A glutamate at the end of a helix stood out in this site on the transcription factor Pcc1, from the DPANN group. On one side of it ran a loop carrying more acidic residues, and on the other lay a largely hydrophobic helical surface. The binder was an antibody Fv, numbered here sequentially along each chain. All structures and binding effects came from computation rather than measurement.

Target sequence: MKFRSKLSVYDDPATLHNVFSPEIEERARSQVSLKKAKGHVEFDIKADDAVAFRATVNSLMKLLLVFEKMKVLADGK

Starting Fv: VH: EVQLVESGGGLVQPGGSLRLSCAASGFTISKYSMSWVRQAPGKGLEWVANISSGSGSTYYLDSLKGRFTISRDNAKNSLYLQMNSLRAEDTAVYYCARVHRLFSDDDAPWGQGTLVTVSS VL: DIQMTQSPSSLSASVGDRVTITCRASQGIYIHLAWYQQKPGKAPKLLLYAIELLQSGVPSRFSGSGSGTDFTLTISSLQPEDFATYYCQQSRTSSYTFGQGTKVEIK

Computed backbone of the complex, before any changes:
């Protein structure tokens, strides 16, 4: 059973791409790729099984929450 | 088990050369960025060089450019640091480290280090 | 290269104390901040990455925070095994520079 998902993040696409593109890597049973688009960034997530898919999505979401928190603190808004 | 084992340290005179080796096991070295980090006796950690995964792009501490060369041999699963024109201030324990990646929950392993002493 | 400046350079504390160590980057590093622990005679050990995310096997008394150029490591209740030197590191650029270190000693 193979899994694939796209996650679109509607935020500063240049900053998101700049922050996350160096960190994109292929793991043994999963991969994440990144594409900058108009007004958003797309994370394309592939995994060979549900355990790998869940782990990859969880890692991405943890990083996005840190990014969001960091922006709120930095912006002061 | 992921392991990194450094070797090749020793005593060398100023102006001399030395090549450090780092044997990796439990993972494929070419799939990760790798670092050399040094620590002079009683001092803090100082990043020396990186080699990127895949492309093998190399990066160095500015003061070391031209004297040190990081490389890897994928067939031997090993990382190297060629050190030329050595100076007393290069005396340190040299660590090999696998760069931790943000999407990874993998360990960030370090070797136990190899001592380089540059002395007359 | 991005310079990383830690404060304080050393501190003395008792078991059970809350300890806070700060790290300042010479320019913005987004989320690319890690904390390492090093005990005498040992290789450094990764504690936190991406400002606040705990590495596997690291106790929850360690926490991180910060944004922009200013970051903190907090140990909520210092334990005997926490007496060590702590380093911040940036990985925003391909030059992975460290702070100068903060030594945490027994009071």
């Amino acid at each position: 059973m193979k899994f694939r998902s796209k996650l679109s993040v509607y935020d500063d696409p240049a900053t998101l791409h700049n922050v996350f593109s160096p960190e994109i890597e292929e793991r043994a049973r999963s991969q994440v790729s990144l594409k900058k688009a108009k007004g958003h960034v797309e994370f394309d997530i592939k995994a060979d099984d549900a355990v790998a898919f869940r782990a990859t999505v969880n890692s991405l979401m943890k990083l996005l929450l840190v990014f969001e928190k960091m922006k709120v603190l930095a912006d002061g808004k | 088990e992921v392991q990194l084992v450094e070797s090749g340290g020793g005593l060398v005179q100023p102006g001399g050369s030395l090549r450090l080796s780092c044997a990796a096991s439990g993972f494929t070295i070419s799939k990760y960025s790798m670092s050399w980090v040094r620590q002079a006796p009683g001092k803090g950690l100082e990043w020396v060089a990186n080699i990127s995964s895949g492309s093998g792009s190399t990066y160095y501490l500015d003061s070391l450019k031209g004297r040190f060369t990081i490389s890897r041999d994928n067939a031997k699963n090993s990382l190297y640091l060629q050190m030329n024109s050595l100076r007393a201030e290069d005396t340190a324990v040299y660590y090999c480290a696998r760069v931790h990646r943000l999407f990874s929950d993998d360990d960030a392993p370090w070797g136990q280090g190899t001592l380089v002493t540059v002395s007359s | 290269d991005i310079q990383m400046t830690q404060s304080p350079s050393s501190l003395s504390a008792s078991v059970g104390d809350r300890v806070t160590i700060t790290c300042r980057a010479s320019q913005g590093i987004y989320i690319h901040l890690a904390w390492y622990q090093q005990k005498p005679g040992k290789a450094p050990k990764l504690l936190l990455y991406a400002i606040e995310l705990l590495q596997s096997g690291v106790p929850s008394r360690f926490s991180g925070s910060g944004s922009g150029t200013d970051f903190t490591l907090t140990i909520s209740s210092l334990q005997p095994e926490d007496f060590a030197t702590y380093y911040c590191q940036q990985s925003r650029t391909s030059s992975y520079t460290f702070g100068q270190g903060t030594k945490v000693e027994i009071k």

That glutamate, the target's Glu23, formed a salt bridge with heavy-chain Arg101 and also met heavy-chain Leu102 and Phe103 and light-chain His32. The starting design served as the first lead, and each variant was built from and compared with the current lead.

The first variant combined light-chain Tyr30 to Phe in CDR-L1 with light-chain Leu53 to Thr in CDR-L2. The tyrosine had rested on the target's Val19 and Met70, and the leucine on Lys62 and Val66. The pair was predicted to impair binding severely. Phe30 kept both partners, but Thr53 only grazed its own, and light-chain Glu52 stopped packing against the target's Lys69. The smaller, polar threonine may have left a gap, though neither substitution could be blamed separately.

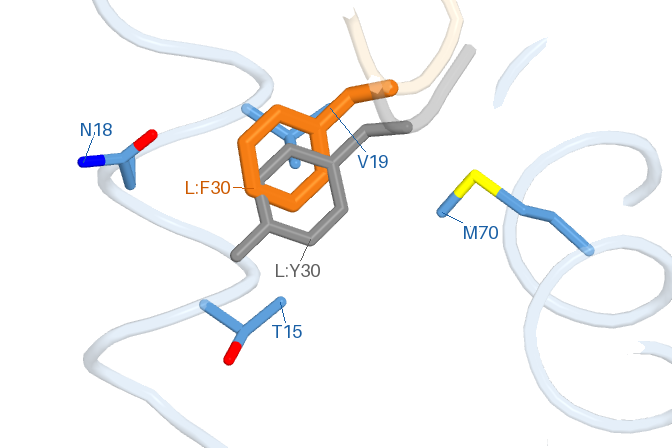
Light-chain Tyr30 to Phe, with the old side chain in gray, the new one in orange and the target's Thr15, Asn18, Val19 and Met70 in blue. In every panel, a dashed line is a polar contact in that particular model; some don't hold up in repeat predictions, and the text doesn't count them.

Heavy-chain Ser104 to Arg lengthened a CDR-H3 residue that had just brushed the target's Arg27. Predicted binding stayed about the same. The arginine only skimmed Glu25 and Arg27, which probably left its charge little to do, although heavy-chain Ser33 and Ser53 gained hydrogen bonds to Glu25.

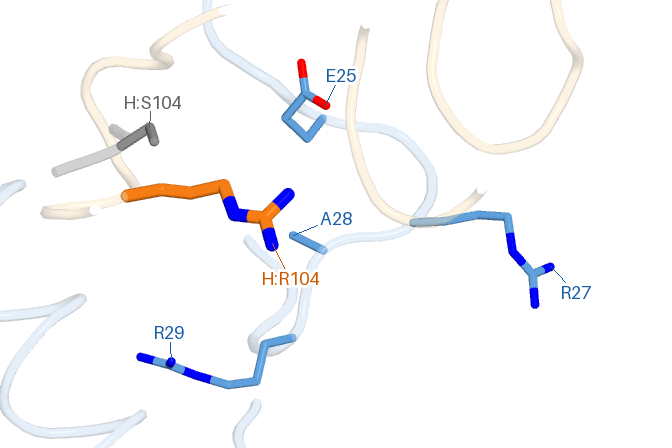
Heavy-chain Ser104 to Arg beside the target's Glu25, Arg27, Ala28 and Arg29.

Light-chain Glu52 to Trp replaced a CDR-L2 residue that packed on the target's Val66 and Lys69 and formed a salt bridge with the lysine. This was expected neither to help nor to hurt. Tryptophan kept the packing and extended it to Met70 and Leu73, so added hydrophobic contact may have offset the lost charge pair.

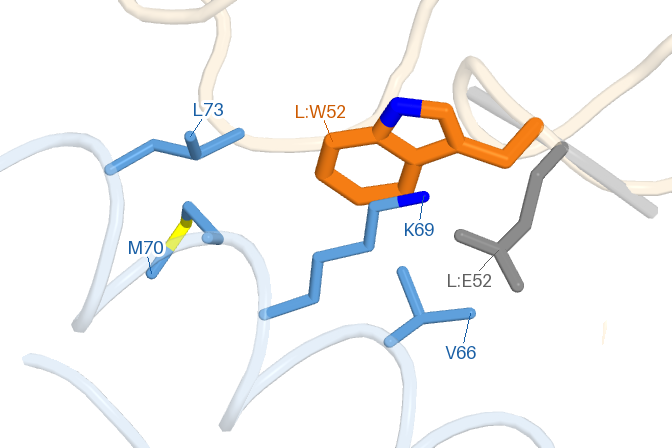
Light-chain Glu52 to Trp with the target's Val66, Lys69, Met70 and Leu73.

In CDR-L1, light-chain His32 to Glu altered a side chain that hydrogen-bonded to the backbone of the target's Val19 and lay against Glu23. The substitution was predicted to impair binding. Only a faint contact with Val19 remained. A carboxylate cannot donate a hydrogen bond to a backbone carbonyl, and it was probably also repelled by Glu23.

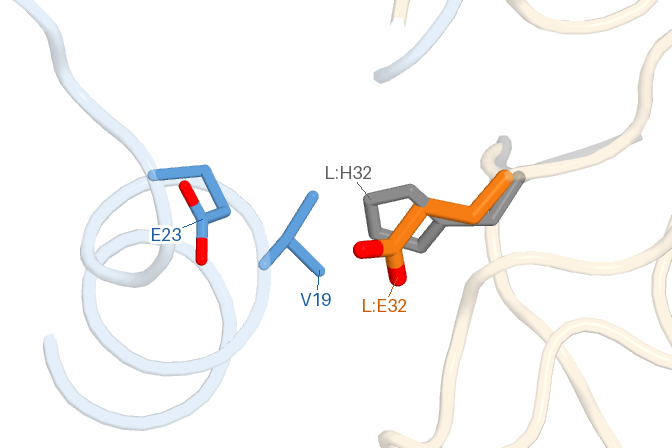
Light-chain His32 to Glu near the target's Val19 and Glu23.

Light-chain His32 to Asp was then paired with light-chain Leu53 to Tyr, changing both the contact with the target's Val19 and Glu23 and the one with Lys62 and Val66. Together they were expected to hurt binding badly. The complex could not be modelled with confidence, so the new contacts were unknown. An acid near Glu23 and a bulky ring against the helix were both plausible causes.

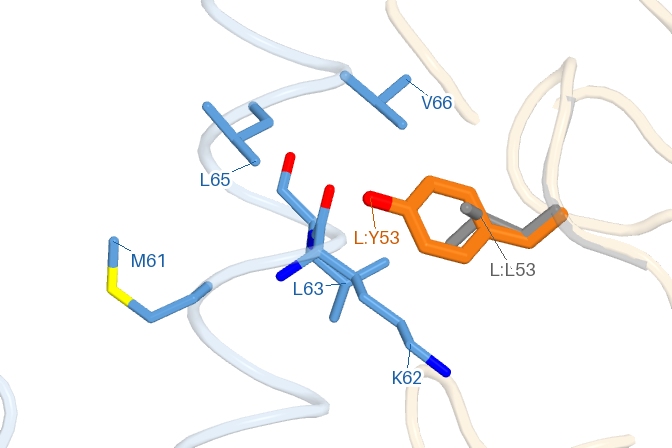
Light-chain Leu53 to Tyr, with the variant superimposed on the earlier design's pose, near the target's Lys62, Leu63 and Val66.

Light-chain Tyr30 to Ile exchanged the ring lying on the target's Val19 and Met70 for a branched aliphatic group. Impaired binding was predicted. Isoleucine held both contacts and added Phe67, while light-chain Glu52 lost its packing on Lys69. These contacts did not clearly account for the decline.

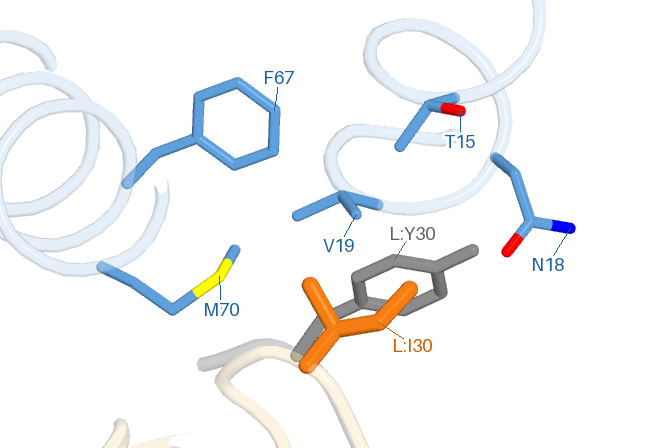
Light-chain Tyr30 to Ile among the target's Thr15, Asn18, Val19, Phe67 and Met70.

Heavy-chain Tyr32 to Lys changed a CDR-H1 residue that had no consistent contact with the target. It was predicted to improve binding, and the variant became the current lead. Lys32 hydrogen-bonded to the backbone of the target's Glu26. Its neighbors engaged too: heavy-chain Lys31 packed on Glu26 and formed a salt bridge with it, and the backbone of heavy-chain Ser33 bonded to Glu25. A flexible, positive side chain probably helped CDR-H1 settle against the acidic loop.

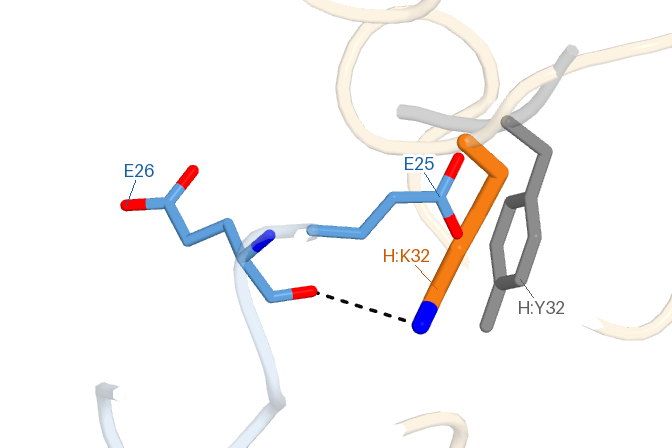
Heavy-chain Tyr32 to Lys beside the target's Glu25 and Glu26.

On that lead, heavy-chain Ser104 to Asn revisited the serine that lightly touched the target's Arg27. No appreciable change in binding was expected. Asparagine made only glancing contact with Glu25 and Arg27, as suited a peripheral position. Light-chain Glu52 again lost its packing on Lys69, suggesting that this loss alone mattered little.

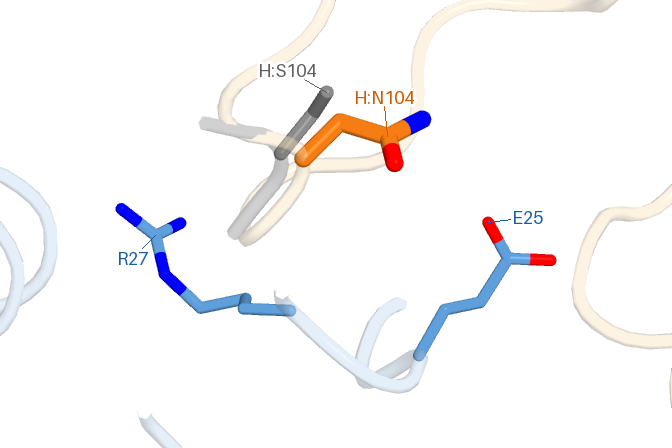
Heavy-chain Ser104 to Asn near the target's Glu25 and Arg27.

Heavy-chain Leu102 to Tyr enlarged a CDR-H3 residue that packed on the target's Glu23 and Leu63 and bonded to Glu23 through its own backbone. The prediction left binding essentially unchanged. Tyrosine reproduced these contacts, so there appeared to be room for a ring but no reward for it.

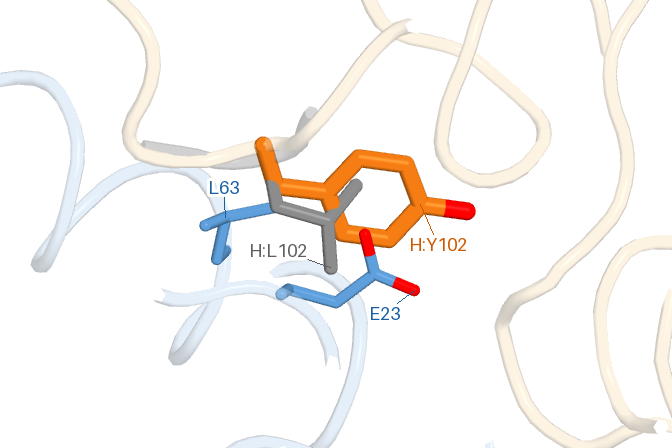
Heavy-chain Leu102 to Tyr against the target's Glu23 and Leu63.

Light-chain Leu53 to Ala trimmed the side chain covering the target's Lys62 and Val66. This was expected to hurt. Alanine hardly reached Lys62 and lost Val66. Heavy-chain Arg101 also lost its hydrogen bond to the backbone of Pro22, and light-chain Glu52 its packing on Lys69. Leucine's nonpolar bulk probably helped seat the Fv on the helix.

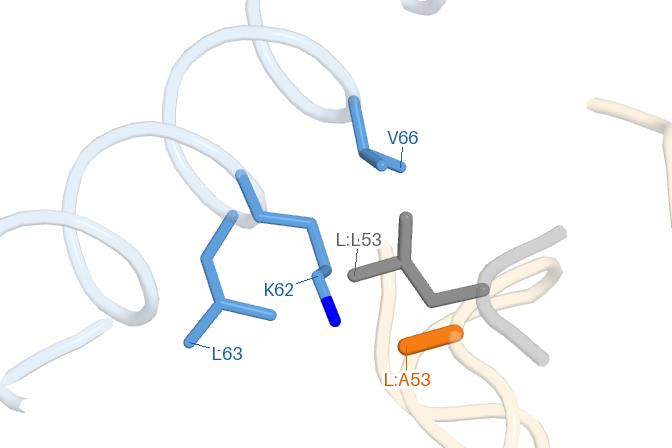
Light-chain Leu53 to Ala facing the target's Lys62, Leu63 and Val66.

Heavy-chain Ser104 to Arg was tried again, now in the presence of heavy-chain Lys32, where the serine still only brushed the target's Arg27. The variant came out level with the current lead in predicted binding. Arg104 made a backbone hydrogen bond with Arg27, but no salt bridge that would have put its charge to use.

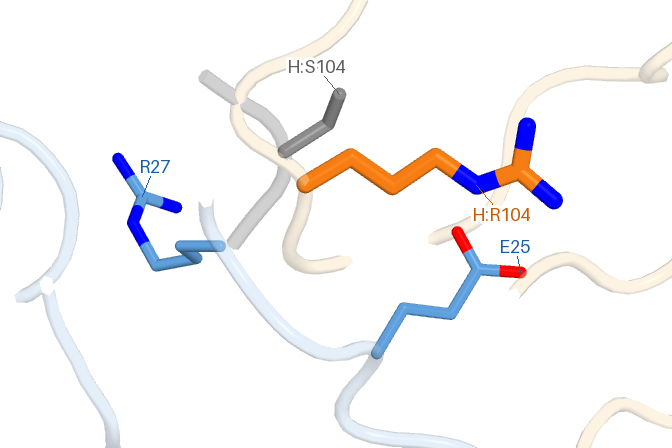
Heavy-chain Ser104 to Arg with the target's Glu25 and Arg27.

Heavy-chain Ser104 to Lys put a different base in place of the same marginal contact with Arg27. It too was predicted to make little difference. Lysine grazed the target's Arg27 and Ser59. Other contacts shifted, with heavy-chain Leu102 gaining Phe20 and heavy-chain Phe103 losing its backbone bond to Arg27, but position 104 seemed largely indifferent to its side chain.

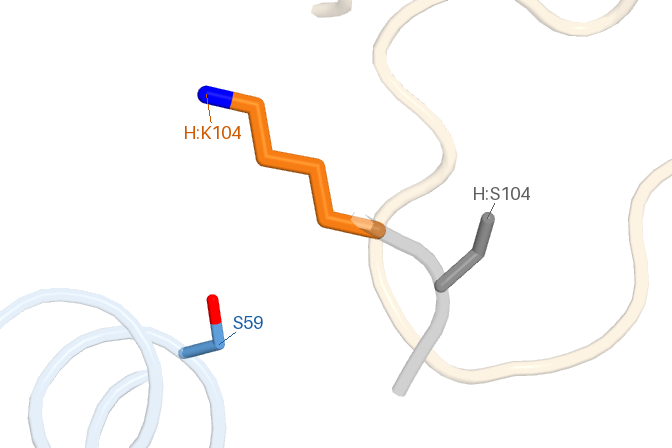
Heavy-chain Ser104 to Lys near the target's Ser59, with the old binder superimposed on the new pose.

Heavy-chain Phe103 to Leu changed the CDR-H3 residue nestled among the target's Phe20, Glu23, Ile24, Leu60 and Leu63, with a backbone hydrogen bond to Arg27. The substitution was expected to help, and it was carried forward. Leucine kept the hydrophobic partners and traded the Arg27 bond for backbone-to-backbone bonds with Glu23 and Glu25. Heavy-chain Ser53 and Ser104 also gained contacts with Glu25. The smaller side chain may have filled the pocket while letting the two backbones approach more closely.

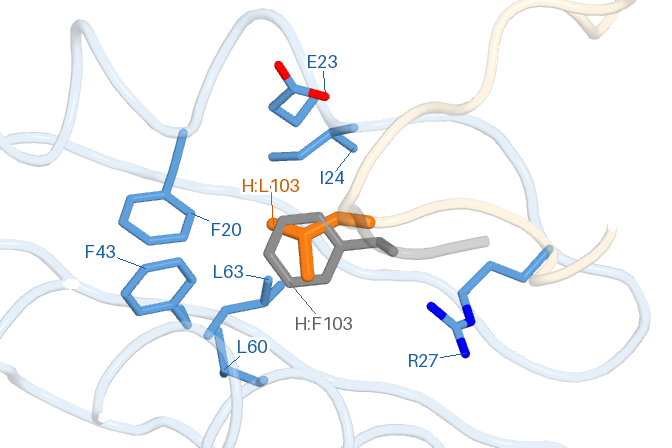
Heavy-chain Phe103 to Leu among the target's Phe20, Glu23, Ile24, Arg27, Phe43, Leu60 and Leu63.

Light-chain His32 to Asn came next. In the current lead, the histidine packed on the target's Val19 and Glu23 and hydrogen-bonded to both, reaching Val19 at its backbone. The variant was predicted to impair binding. Asparagine kept only the bond to Glu23, and several heavy-chain contacts with Glu25 disappeared. A short neutral amide apparently could not span both partners.

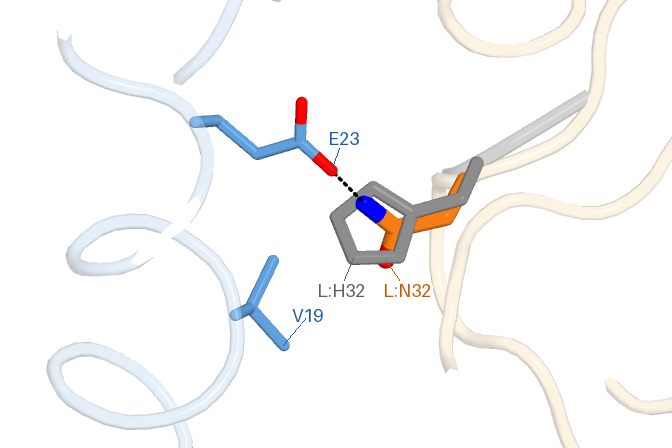
Light-chain His32 to Asn beside the target's Val19 and Glu23.

Light-chain His32 to Glu was also repeated on this lead, replacing the same link between the target's Val19 and Glu23. Once more it was expected to hurt. The glutamate lost Val19 and pressed against Glu23, placing like charges close together, while heavy-chain contacts shifted from Glu25 toward Arg27. Repulsion probably added to the cost of the missing hydrogen bonds.

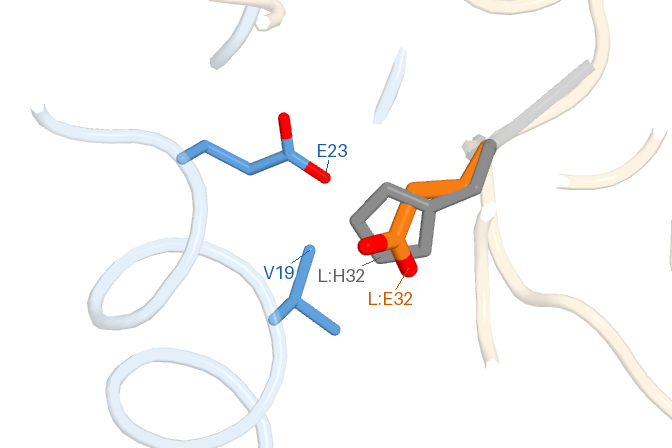
Light-chain His32 to Glu with the target's Val19 and Glu23.

Heavy-chain Leu102 to Glu placed an acid where leucine had packed on the target's Glu23 and Leu63 and made a backbone bond to Glu23. The prediction was for impaired binding. The packing persisted, but the hydrogen bond did not. Since tyrosine had been tolerated, the likely problem was a negative charge between an acidic and a hydrophobic neighbor.

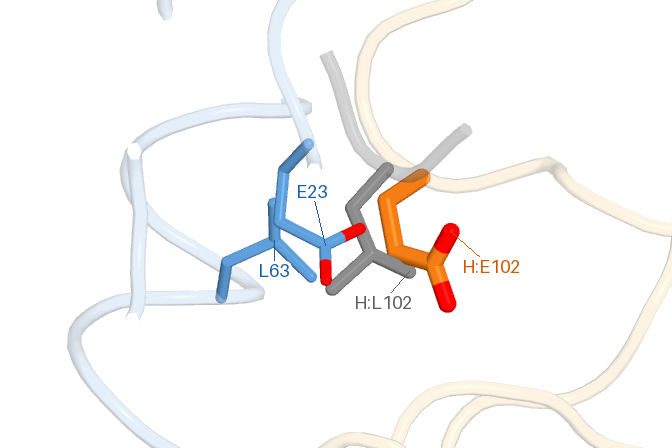
Heavy-chain Leu102 to Glu against the target's Glu23 and Leu63.

Heavy-chain Lys32 to Asn was combined with light-chain Ile51 to Phe in CDR-L2. The lysine had bonded to the backbone of the target's Glu26, and the isoleucine had rested on Val66. This variant was predicted to impair binding sharply. Asn32 made no lasting contact, while Phe51 stayed on Val66. Heavy-chain Ser33 lost its backbone bond to Glu25, and heavy-chain Leu103 lost its bond to Glu23 and its packing on Ile24. Release of the acidic loop fitted the earlier gain from lysine, but the larger ring may also have displaced the Fv.

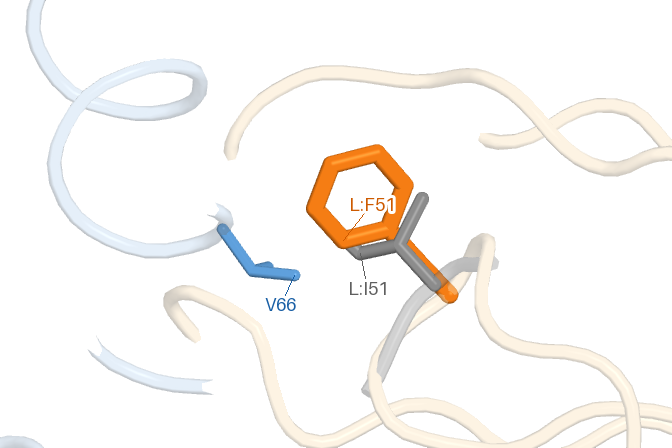
Light-chain Ile51 to Phe next to the target's Val66.

Heavy-chain Ser52 to Ile, in CDR-H2, was made together with light-chain His32 to Lys. The serine had no regular target contact, whereas the histidine linked Val19 and Glu23. The pair was predicted to improve binding and became the current lead. Ile52 likewise stayed clear of the target. Light-chain Lys32 preserved the packing and the bond to Val19's backbone, and formed a salt bridge with Glu23. Heavy-chain Arg101 moved its salt bridge from Glu23 to Glu25, so both acids had a positive partner. That made lysine the likelier contributor, although neither substitution was tested alone.

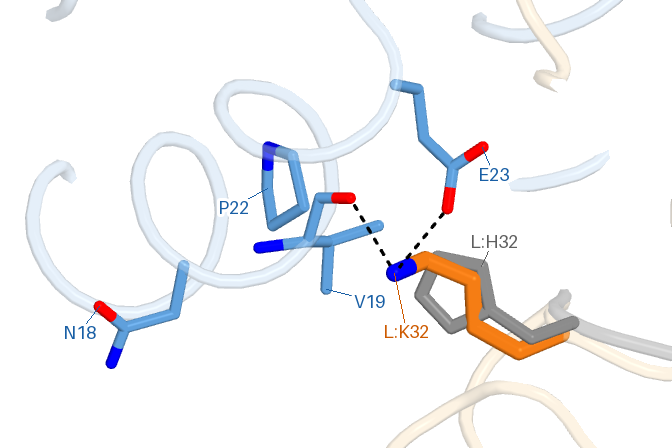
Light-chain His32 to Lys among the target's Asn18, Val19, Pro22 and Glu23.

This was the best design overall, carrying heavy-chain Tyr32 to Lys, Ser52 to Ile and Phe103 to Leu, along with light-chain His32 to Lys. Its interface was modelled confidently, and it was predicted to improve binding greatly over the start.

Final Fv: VH: EVQLVESGGGLVQPGGSLRLSCAASGFTISKKSMSWVRQAPGKGLEWVANIISGSGSTYYLDSLKGRFTISRDNAKNSLYLQMNSLRAEDTAVYYCARVHRLLSDDDAPWGQGTLVTVSS VL: DIQMTQSPSSLSASVGDRVTITCRASQGIYIKLAWYQQKPGKAPKLLLYAIELLQSGVPSRFSGSGSGTDFTLTISSLQPEDFATYYCQQSRTSSYTFGQGTKVEIK

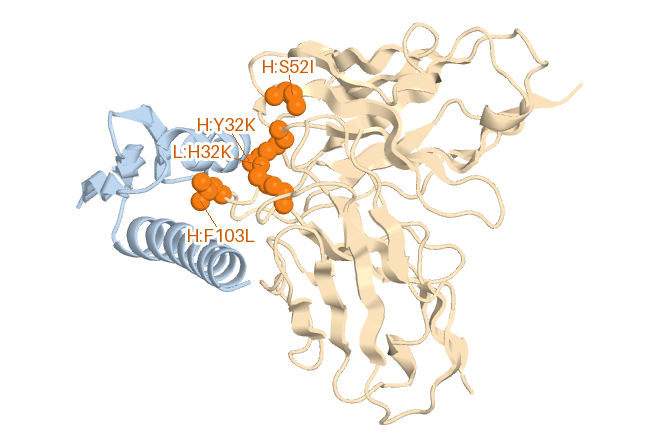
The whole final complex, with the target in pale blue, the binder in pale orange and the side chains that differ from the start as orange spheres.

The predictions favored positive charges and hydrogen-bond donors facing the target's Glu23, Glu25 and Glu26, supplied by heavy-chain Lys31, Lys32 and Arg101 and light-chain Lys32. Light-chain position 32 did best with a donor able to reach both Glu23 and the backbone of Val19. Extra charge at the edge, at heavy-chain position 104, earned nothing.

On the hydrophobic surface, they favored leucine over phenylalanine at heavy-chain position 103, against the target's Ile24, Leu60 and Leu63, and accepted leucine or tyrosine at heavy-chain position 102. Light-chain Tyr30 on Val19 and Met70 and light-chain Leu53 on Lys62 and Val66 were best retained, while light-chain position 52 took either glutamate or tryptophan. The changes to avoid, by these predictions, were acids beside Glu23, shorter side chains at position 32 of either chain, and loss of the nonpolar cover over Val66.